# Reading a Nanobody Interface, One Mutant at a Time

Start with an aspartate. It sits on the target's first strand, with greasy and aromatic neighbors, and it carries a negative charge that a binder can answer. The strand's exposed backbone can also pair with a binder loop, and a nearby helical surface offers alanines, leucines and a histidine.

The target is a toxin from *Aurantimonas coralicida*, and the sequence shown may be one domain of it. The binder is a nanobody. Every structure and outcome below comes from a prediction model rather than an experiment, and real binding may differ.

Target sequence: MEMADYRLSREALRDVKSIMDYTAREFGRTQADRYRAELHAAALTIVAFPRLGRPYRTSTGEFYRRHDCGRHGLFYSETDGGIVIVRILHLMMNLDDHLR

Starting nanobody: EVQLVESGGGLVQAGGSLRLSCAASGFTSPIYGEYWYRQAPGKEREWVAAIYDDGSTFYADSVKGRFTISRDNSKNTVYLQMNSLKPEDTAVYYCNVLQQISEYYFRAYWGQGTQVTVSS

Predicted complex (target, then binder):
């Protein structure tokens, strides 16, 4: 039996809520619930394989990894015993404007 | 102590069925969700199905209509009924339990996996 943790930054939690609100408005509650499940499944995959995500370095030098789920990228850092998801951003966004 | 034990894997012909079980014990806090994942050789572990604390269920597109996740709370056991199996379903299947510790903090537990092999 293996155990590992993942955390959401304050900003990532806001990202999830915003994504769920948008998805529910545009595609209905059932689709929003499904996408929430897919986002959690992506987070669990990252926890199992923390180095799976593509390296991403911001213009100010911060290092993250990126794992994509649907139309969004999960940006995260490794920690002792898990990961922290720092942002969940739409793939068409300007990433430097949203990752600090 | 938390334990997750998968069982029910094996060799089956294409078109056949298998039922996987995941027996959970030692959880002292509420479970947010229970999941099945699978991993084929050389591939990433992929999500298959989820069942949440409210009983709602969700499936990956590749298995929708063929697989059914269910839970027996009296036995603390989650099942995956797999029907109409295809060779591409061949994988090690993992049980996963997700606990929400707080709004910002999740803890994942993984079983050791059970092999499913679908011959053509």
């Amino acid at each position: 039996m293996e155990m590992a943790d993942y955390r959401l930054s304050r900003e990532a939690l806001r990202d999830v809520k915003s994504i769920m609100d948008y998805t529910a408005r545009e595609f209905g509650r059932t689709q929003a619930d499904r996408y929430r499940a897919e986002l959690h499944a992506a987070a669990l995959t990252i926890v199992a394989f923390p180095r799976l995500g593509r390296p991403y370095r911001t213009s100010t030098g911060e290092f993250y990894r990126r794992h994509d789920c649907g139309r969004h990228g999960l940006f995260y850092s490794e920690t002792d015993g898990g990961i922290v998801i720092v942002r969940i951003l739409h793939l068409m966004m300007n990433l430097d404007d949203h990752l600090r | 102590e938390v334990q997750l034990v998968e069982s029910g894997g094996g060799l089956v012909q294409a078109g056949g069925s298998l039922r996987l079980s995941c027996a959970a014990s030692g959880f002292t806090s509420p479970i947010y969700g229970e999941y099945w994942y699978r991993q084929a050789p050389g591939k990433e572990r992929e999500w298959v199905a989820a069942i949440y604390d409210d009983g709602s269920t969700f499936y990956a597109d590749s298995v929708k209509g063929r697989f059914t996740i269910s839970r027996d709370n009296s036995k603390n056991t989650v099942y995956l009924q797999m029907n109409s199996l295809k060779p591409e379903d061949t994988a090690v299947y993992y049980c996963n339990v997700l606990q929400q510790i707080s709004e910002y903090y999740f803890r994942a537990y993984w079983g050791q996996g059970t092999q499913v092999t679908v011959s053509s």

Numbering runs sequentially along each chain. The aspartate is the target's Asp5. In the starting model, the binder's Arg107 forms a salt bridge with it and Tyr105 a hydrogen bond, both from CDR3. Around them, the CDR3 backbone pairs with the target strand at Ala4, Tyr6 and Leu8, while CDR1 and CDR2 cover the helical surface. Each mutant below is compared with the parent, the best design so far.

## Tyr52 to phenylalanine, Tyr104 to valine

With phenylalanine in place of Tyr52 in CDR2 and valine in place of Tyr104 in CDR3, the mutant strongly outperforms the starting design in silico. Phe52 still packs on the target's Ala37. Val104 keeps its backbone bond with Leu8 but trades contacts with Ser9 and Arg10 for Leu8, while holding Leu13. A compact greasy side chain plausibly suits those leucines. The binder's Tyr35 also gains a hydrogen bond to the backbone of Ala37. Both mutations are carried forward.

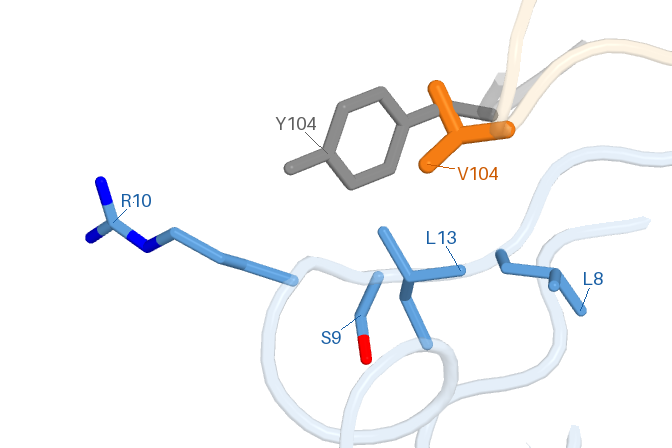
Valine in place of Tyr104, near Leu8, Ser9, Arg10 and Leu13; old side chain gray, new one orange, target residues blue. Only one of the repeated predictions is pictured each time, with dashes for its possible hydrogen bonds; the text goes by what most predictions agree on, which may be fewer bonds.

## Tyr32 to isoleucine, Arg107 to tyrosine

Isoleucine in place of Tyr32 in CDR1, together with tyrosine in place of Arg107 in CDR3, is strongly disfavored by the calculation. Ile32 loses the parent's packing on the target's His40. Tyr107 still touches Met3 and Asp5, but the salt bridge with Asp5 is gone, probably because tyrosine has no positive charge to offer. The parent stays.

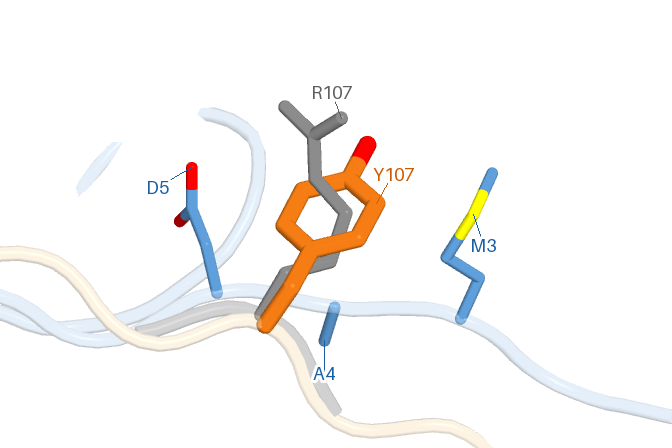
Tyrosine in place of Arg107, near Met3, Ala4 and Asp5.

## Tyr105 to lysine, Phe106 to leucine

Here lysine stands in place of Tyr105 and leucine in place of Phe106, neighbors in CDR3. The mutant underperforms by a wide margin in silico. In the parent, Tyr105 bonds to Asp5 and packs on Asp5 and Arg7, while Phe106 packs on Tyr6 and His40. The model doesn't place the mutant reliably, so its new contacts can't be read. Lysine's positive charge may sit poorly near the target's Arg7. The parent is kept.

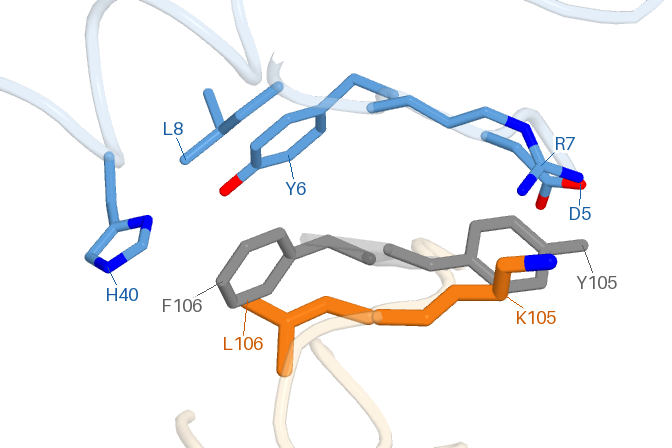
Lysine in place of Tyr105 and leucine in place of Phe106, laid onto the earlier design's pose, with Asp5, Tyr6, Arg7, Leu8 and His40.

## Phe106 to isoleucine, Arg107 to serine

Isoleucine in place of Phe106 and serine in place of Arg107 make a CDR3 mutant that the calculation strongly disfavors. Again there is no dependable placement to inspect. What is at stake is clear from the parent: aromatic packing on Tyr6 and His40, and the salt bridge with Asp5. Serine is uncharged and cannot restore that bridge. Neither mutation is kept.

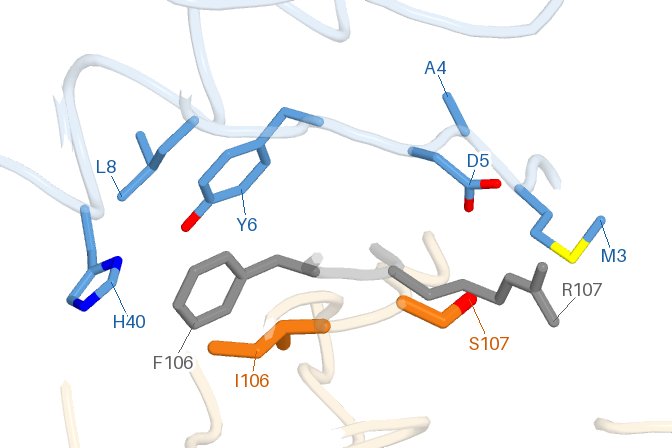
Isoleucine in place of Phe106 and serine in place of Arg107, laid onto the earlier design's pose, with Met3, Ala4, Asp5, Tyr6, Leu8 and His40.

## Tyr32 to tryptophan, Phe58 to glutamine

Put tryptophan in place of Tyr32 in CDR1 and glutamine in place of Phe58 in CDR2, and the mutant falls far below the parent in silico. Trp32 still packs on His40, so its contacts show no obvious fault. Gln58 keeps Arg34 and Ala37 but loses Asp33; the missing aromatic ring may matter. The parent is unchanged.

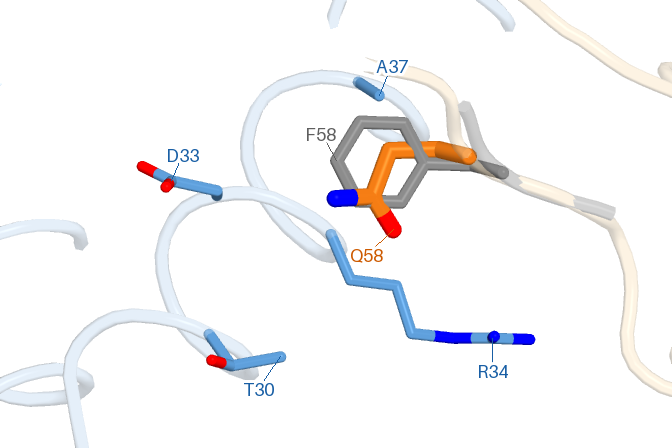
Glutamine in place of Phe58, near Thr30, Asp33, Arg34 and Ala37.

## Tyr35 to valine, Tyr105 to arginine

This mutant carries valine in place of Tyr35 in CDR1 and arginine in place of Tyr105 in CDR3, a pairing strongly disfavored by the calculation. Arg105 gains a salt bridge with Asp5 but gives up packing on Arg7. Val35 keeps Leu44 yet loses Ala41 and the hydrogen bond to Ala37's backbone, which its side chain has no polar group to make. Binder residues Tyr37 and Trp47 also lose contact with Ala41. The parent remains.

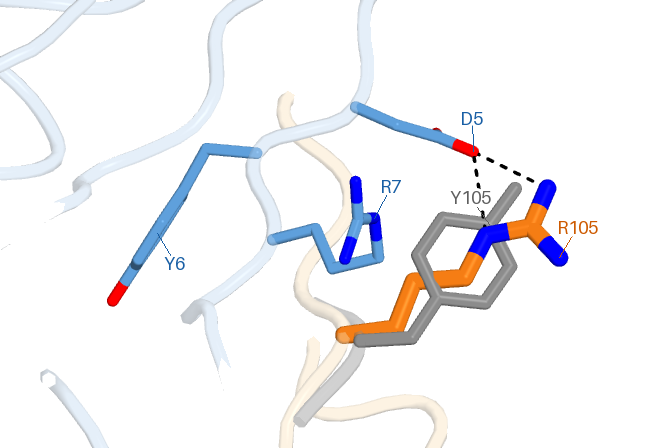
Arginine in place of Tyr105, near Asp5, Tyr6 and Arg7.

## Asn96 to serine, Phe106 to tyrosine

Serine in place of Asn96 and tyrosine in place of Phe106, both in CDR3, give a mutant that outperforms the parent in silico. Ser96 makes only slight contact with Leu44, where asparagine packed more fully. Tyr106 retains the backbone bond with Tyr6 and the packing on Tyr6 and His40. The listed contacts don't explain the improvement. Both mutations join the parent.

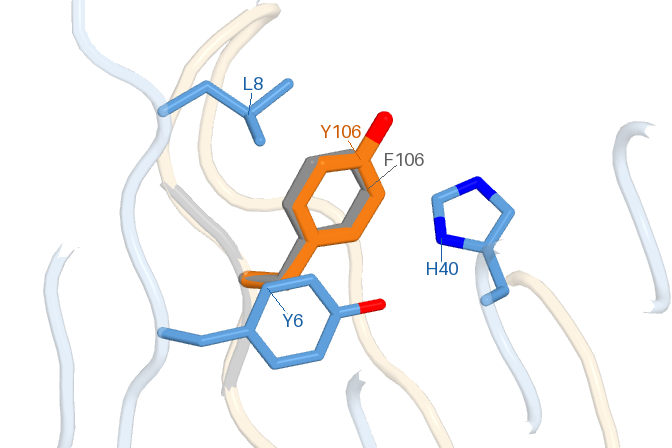
Tyrosine in place of Phe106, near Tyr6, Leu8 and His40.

## Tyr106 to leucine, Tyr109 to phenylalanine

Leucine in place of Tyr106 and phenylalanine in place of Tyr109, again in CDR3, leave the mutant well behind the parent in silico. Phe109 still packs on Met1 and Met3. Leu106 keeps Tyr6 and the backbone bond but loses His40, perhaps because it has no aromatic ring to offer. Tyr35's bond to the backbone of Ala37 disappears too. The parent stands.

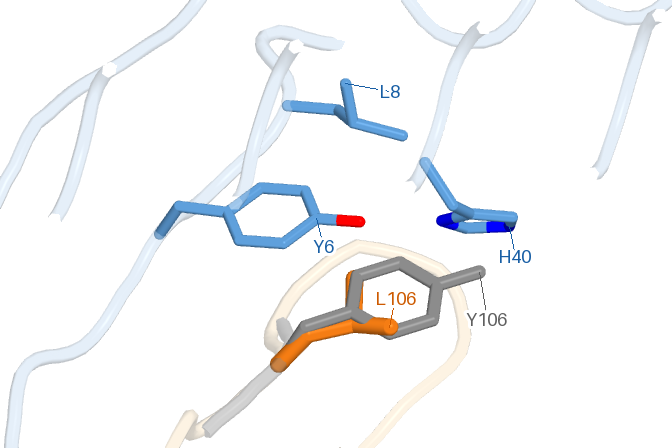
Leucine in place of Tyr106, near Tyr6, Leu8 and His40.

## Tyr35 to isoleucine, Tyr106 to arginine

The calculation strongly disfavors isoleucine in place of Tyr35 combined with arginine in place of Tyr106. Ile35 preserves the packing on His40, Ala41 and Leu44, but not the hydrogen bond to Ala37's backbone; it has no polar group for one. Arg106 keeps Tyr6 and exchanges His40 for Leu8. Elsewhere, the binder's Glu103 loses its salt bridge with Lys17. Neither mutation is carried forward.

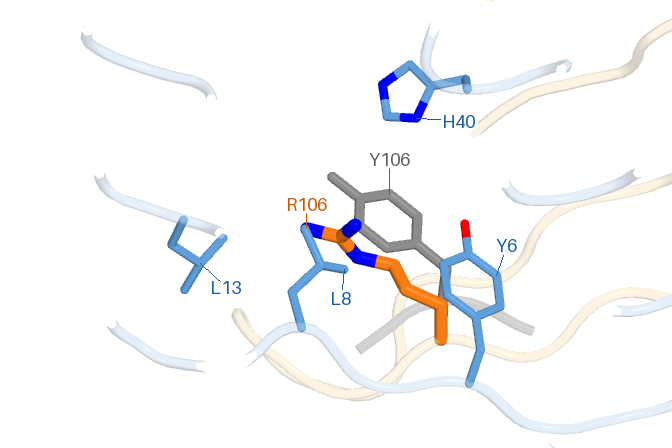
Arginine in place of Tyr106, near Tyr6, Leu8, Leu13 and His40.

## Gln100 to methionine, Tyr105 to histidine

Methionine in place of Gln100 and histidine in place of Tyr105 form a CDR3 mutant that is favored by the calculation. Position 100 has no lasting target contact before or after. His105 keeps the packing on Asp5 and Arg7 and hydrogen-bonds to both, where tyrosine bonded only to Asp5. A side chain both polar and aromatic plausibly fits this pair. Both mutations enter the parent.

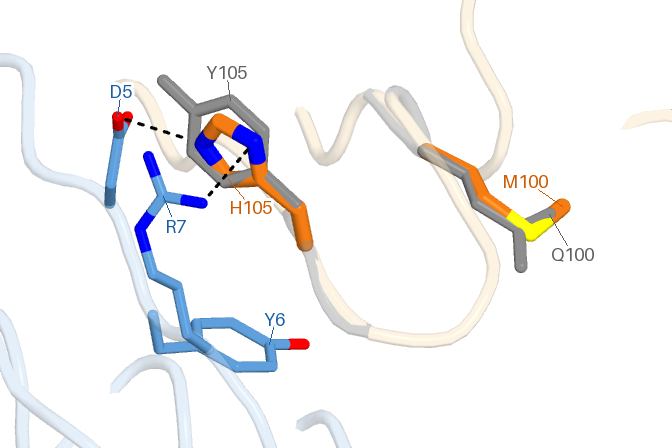
Histidine in place of Tyr105 and methionine in place of Gln100, with Asp5, Tyr6 and Arg7.

## Tyr106 to arginine, Tyr109 to arginine

Two arginines, one in place of Tyr106 and one in place of Tyr109, produce a mutant that underperforms the parent in silico. Arg109 still packs on Met1 and Met3. Arg106 gives up His40 for Leu8, a greasy residue that seems a poor match for its charge. His105 loses its hydrogen bond to Arg7, although Glu103 gains a salt bridge with Arg10. The parent is retained.

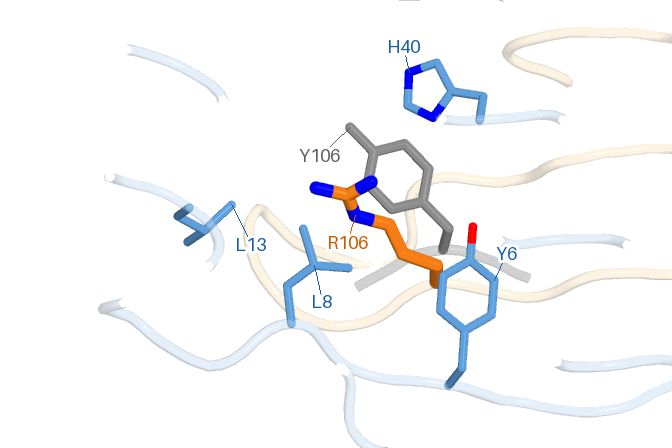
Arginine in place of Tyr106, near Tyr6, Leu8, Leu13 and His40.

## Tyr106 to leucine, Ala108 to methionine

With leucine in place of Tyr106 and methionine in place of Ala108, the mutant is strongly disfavored by the calculation. Met108 keeps the backbone pairing with Ala4 and adds packing on Leu44 and Val47. Leu106 once more lacks the ring and the contact with His40, and the binder's Leu98 lets go of Tyr6. Added greasy contact does not rescue the prediction. The parent holds.

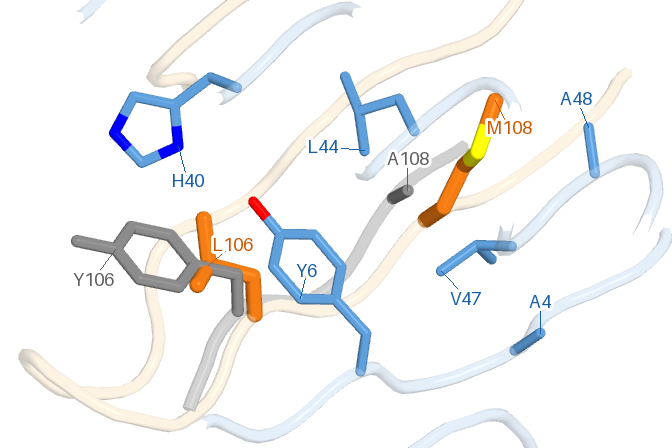
Methionine in place of Ala108 and leucine in place of Tyr106, with Ala4, Tyr6, His40, Leu44, Val47 and Ala48.

## Phe52 to leucine, Val104 to tyrosine

Leucine in place of Phe52 in CDR2, with tyrosine in place of Val104 in CDR3, is disfavored by the calculation. Leu52 no longer holds Ala37. Tyr104 returns to Ser9, Arg10 and Leu13 and loses its packing on Leu8, perhaps because it is bulkier than valine. Tyr35 also loses His40. The parent keeps Phe52 and Val104.

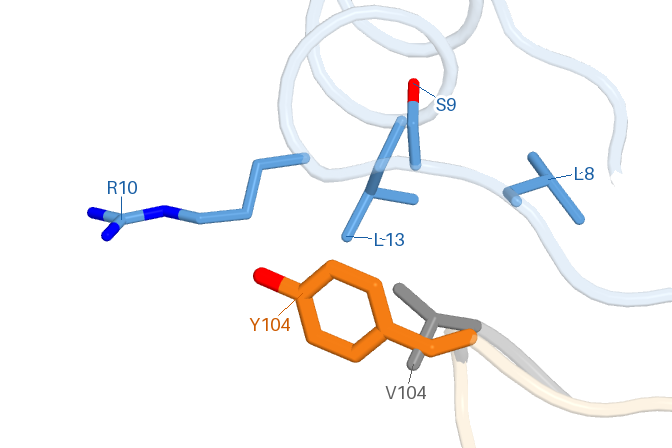
Tyrosine in place of Val104, near Leu8, Ser9, Arg10 and Leu13.

## Phe58 to isoleucine, Ser96 to glycine

Isoleucine in place of Phe58 in CDR2 and glycine in place of Ser96 in CDR3 yield a mutant that underperforms heavily in silico. Ile58 touches Ala37 and Glu38 but not Asp33 or Arg34, possibly for want of an aromatic ring. Gly96 loses the slight contact with Leu44. Further off, Tyr35's bond to Ala37's backbone and a backbone bond from Tyr59 to Arg34 both vanish. The parent persists.

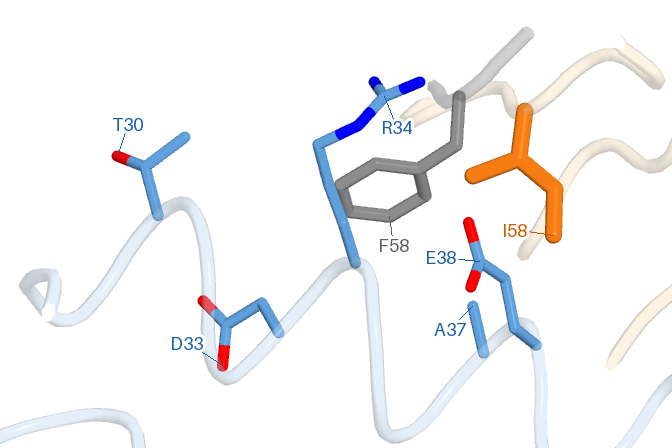
Isoleucine in place of Phe58, near Thr30, Asp33, Arg34, Ala37 and Glu38.

## Leu98 to serine, Tyr109 to lysine

Take serine in place of Leu98 and lysine in place of Tyr109, both in CDR3: the calculation strongly disfavors the mutant. Ser98 hydrogen-bonds to Tyr6 but no longer packs on Tyr6 and His40, as expected of a smaller, more polar side chain. Lys109 keeps Met3 and loses Met1. Tyr35 loses both its bond to Ala37 and its contact with His40. Neither mutation is adopted.

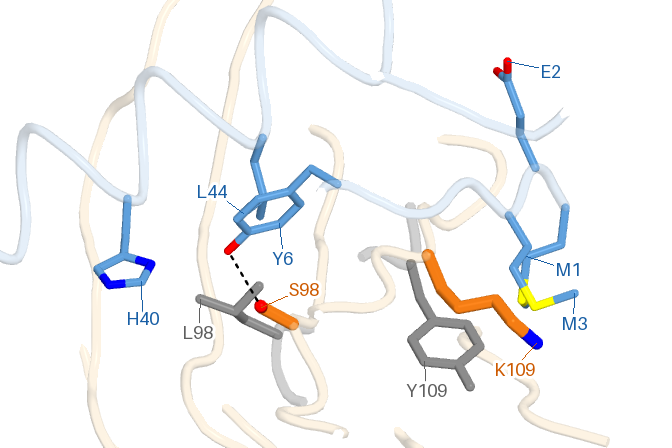
Lysine in place of Tyr109 and serine in place of Leu98, with Met1, Glu2, Met3, Tyr6, His40 and Leu44.

## Val104 to aspartate, Ala108 to methionine

Aspartate in place of Val104 and methionine in place of Ala108 put the mutant far behind the parent in silico. Asp104 retains the backbone bond with Leu8 but loses the packing on Leu8 and Leu13, where a charge has little to recommend it. Met108 gains Leu44, while Tyr35 loses His40 and Leu98 loses Tyr6. The parent is untouched.

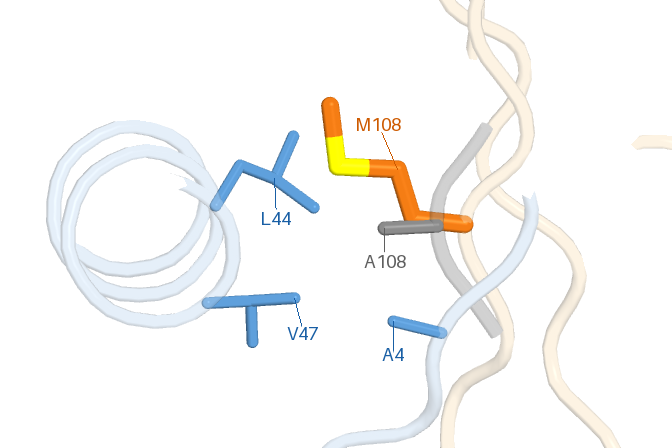
Methionine in place of Ala108, near Ala4, Leu44 and Val47.

## Tyr35 to histidine, Arg107 to glutamine

Histidine in place of Tyr35 in CDR1 and glutamine in place of Arg107 in CDR3 are, as a pair, strongly disfavored by the calculation. His35 keeps Leu44 but loses His40, Ala41 and the bond to Ala37's backbone. Gln107 does hydrogen-bond to Asp5, yet being uncharged it cannot form the salt bridge, and its contact with Met3 goes. The parent remains the best design.

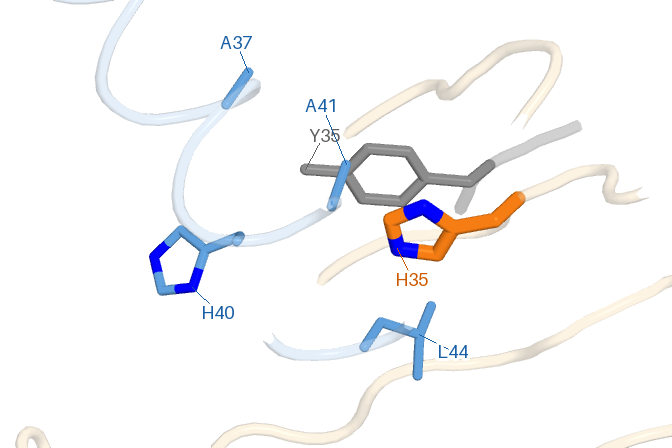
Histidine in place of Tyr35, near Ala37, His40, Ala41 and Leu44.

## The final design

The overall best is the parent carrying Phe52, Ser96, Met100, Val104, His105 and Tyr106. It is strongly favored over the starting design by the calculation.

Final nanobody: EVQLVESGGGLVQAGGSLRLSCAASGFTSPIYGEYWYRQAPGKEREWVAAIFDDGSTFYADSVKGRFTISRDNSKNTVYLQMNSLKPEDTAVYYCSVLQMISEVHYRAYWGQGTQVTVSS

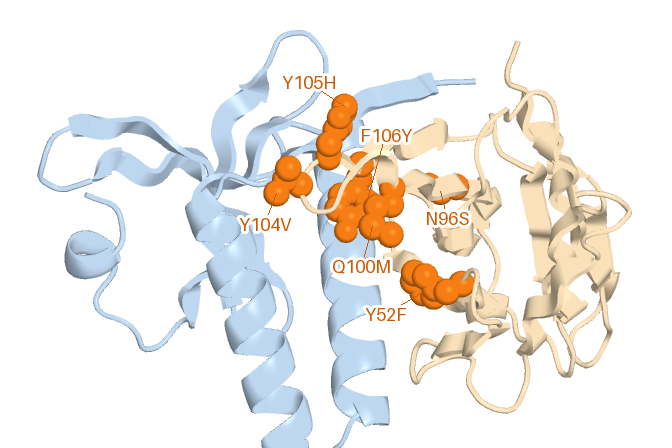
The whole final complex, target pale blue and binder pale orange, with the side chains that differ from the start as orange spheres.

## What this target wants from a binder

Mutations were always tried in pairs, so these lessons describe what the predictions favor, not proven single effects.

Along the target strand, they favor a CDR3 that pairs through its backbone and alternates its chemistry. Position 107 wants a positive charge for Asp5: tyrosine, serine and glutamine all appear in strongly disfavored mutants. Position 105 favors histidine, polar and aromatic, over lysine or arginine, even though arginine reaches Asp5. Position 106 favors an aromatic side chain, tyrosine in the best design, against Tyr6 and His40; leucine, isoleucine and arginine are best avoided. Position 104 favors small, greasy valine beside Leu8 and Leu13, rather than bulky tyrosine or charged aspartate.

On the helical surface, Tyr35 looks valuable for combining packing with a hydrogen bond to Ala37's backbone; valine, isoleucine and histidine all lose that bond. Phenylalanine is favored at positions 52 and 58, and tyrosine at 32, though the contacts don't show why tryptophan fares poorly there. Leu98, Ala108 and Tyr109 are also best left alone, with less certainty about the reason.

The broader lesson is that one attractive contact is not enough. Several disfavored mutants keep their backbone pairing, or even gain a salt bridge or greasy packing, while losing contacts elsewhere.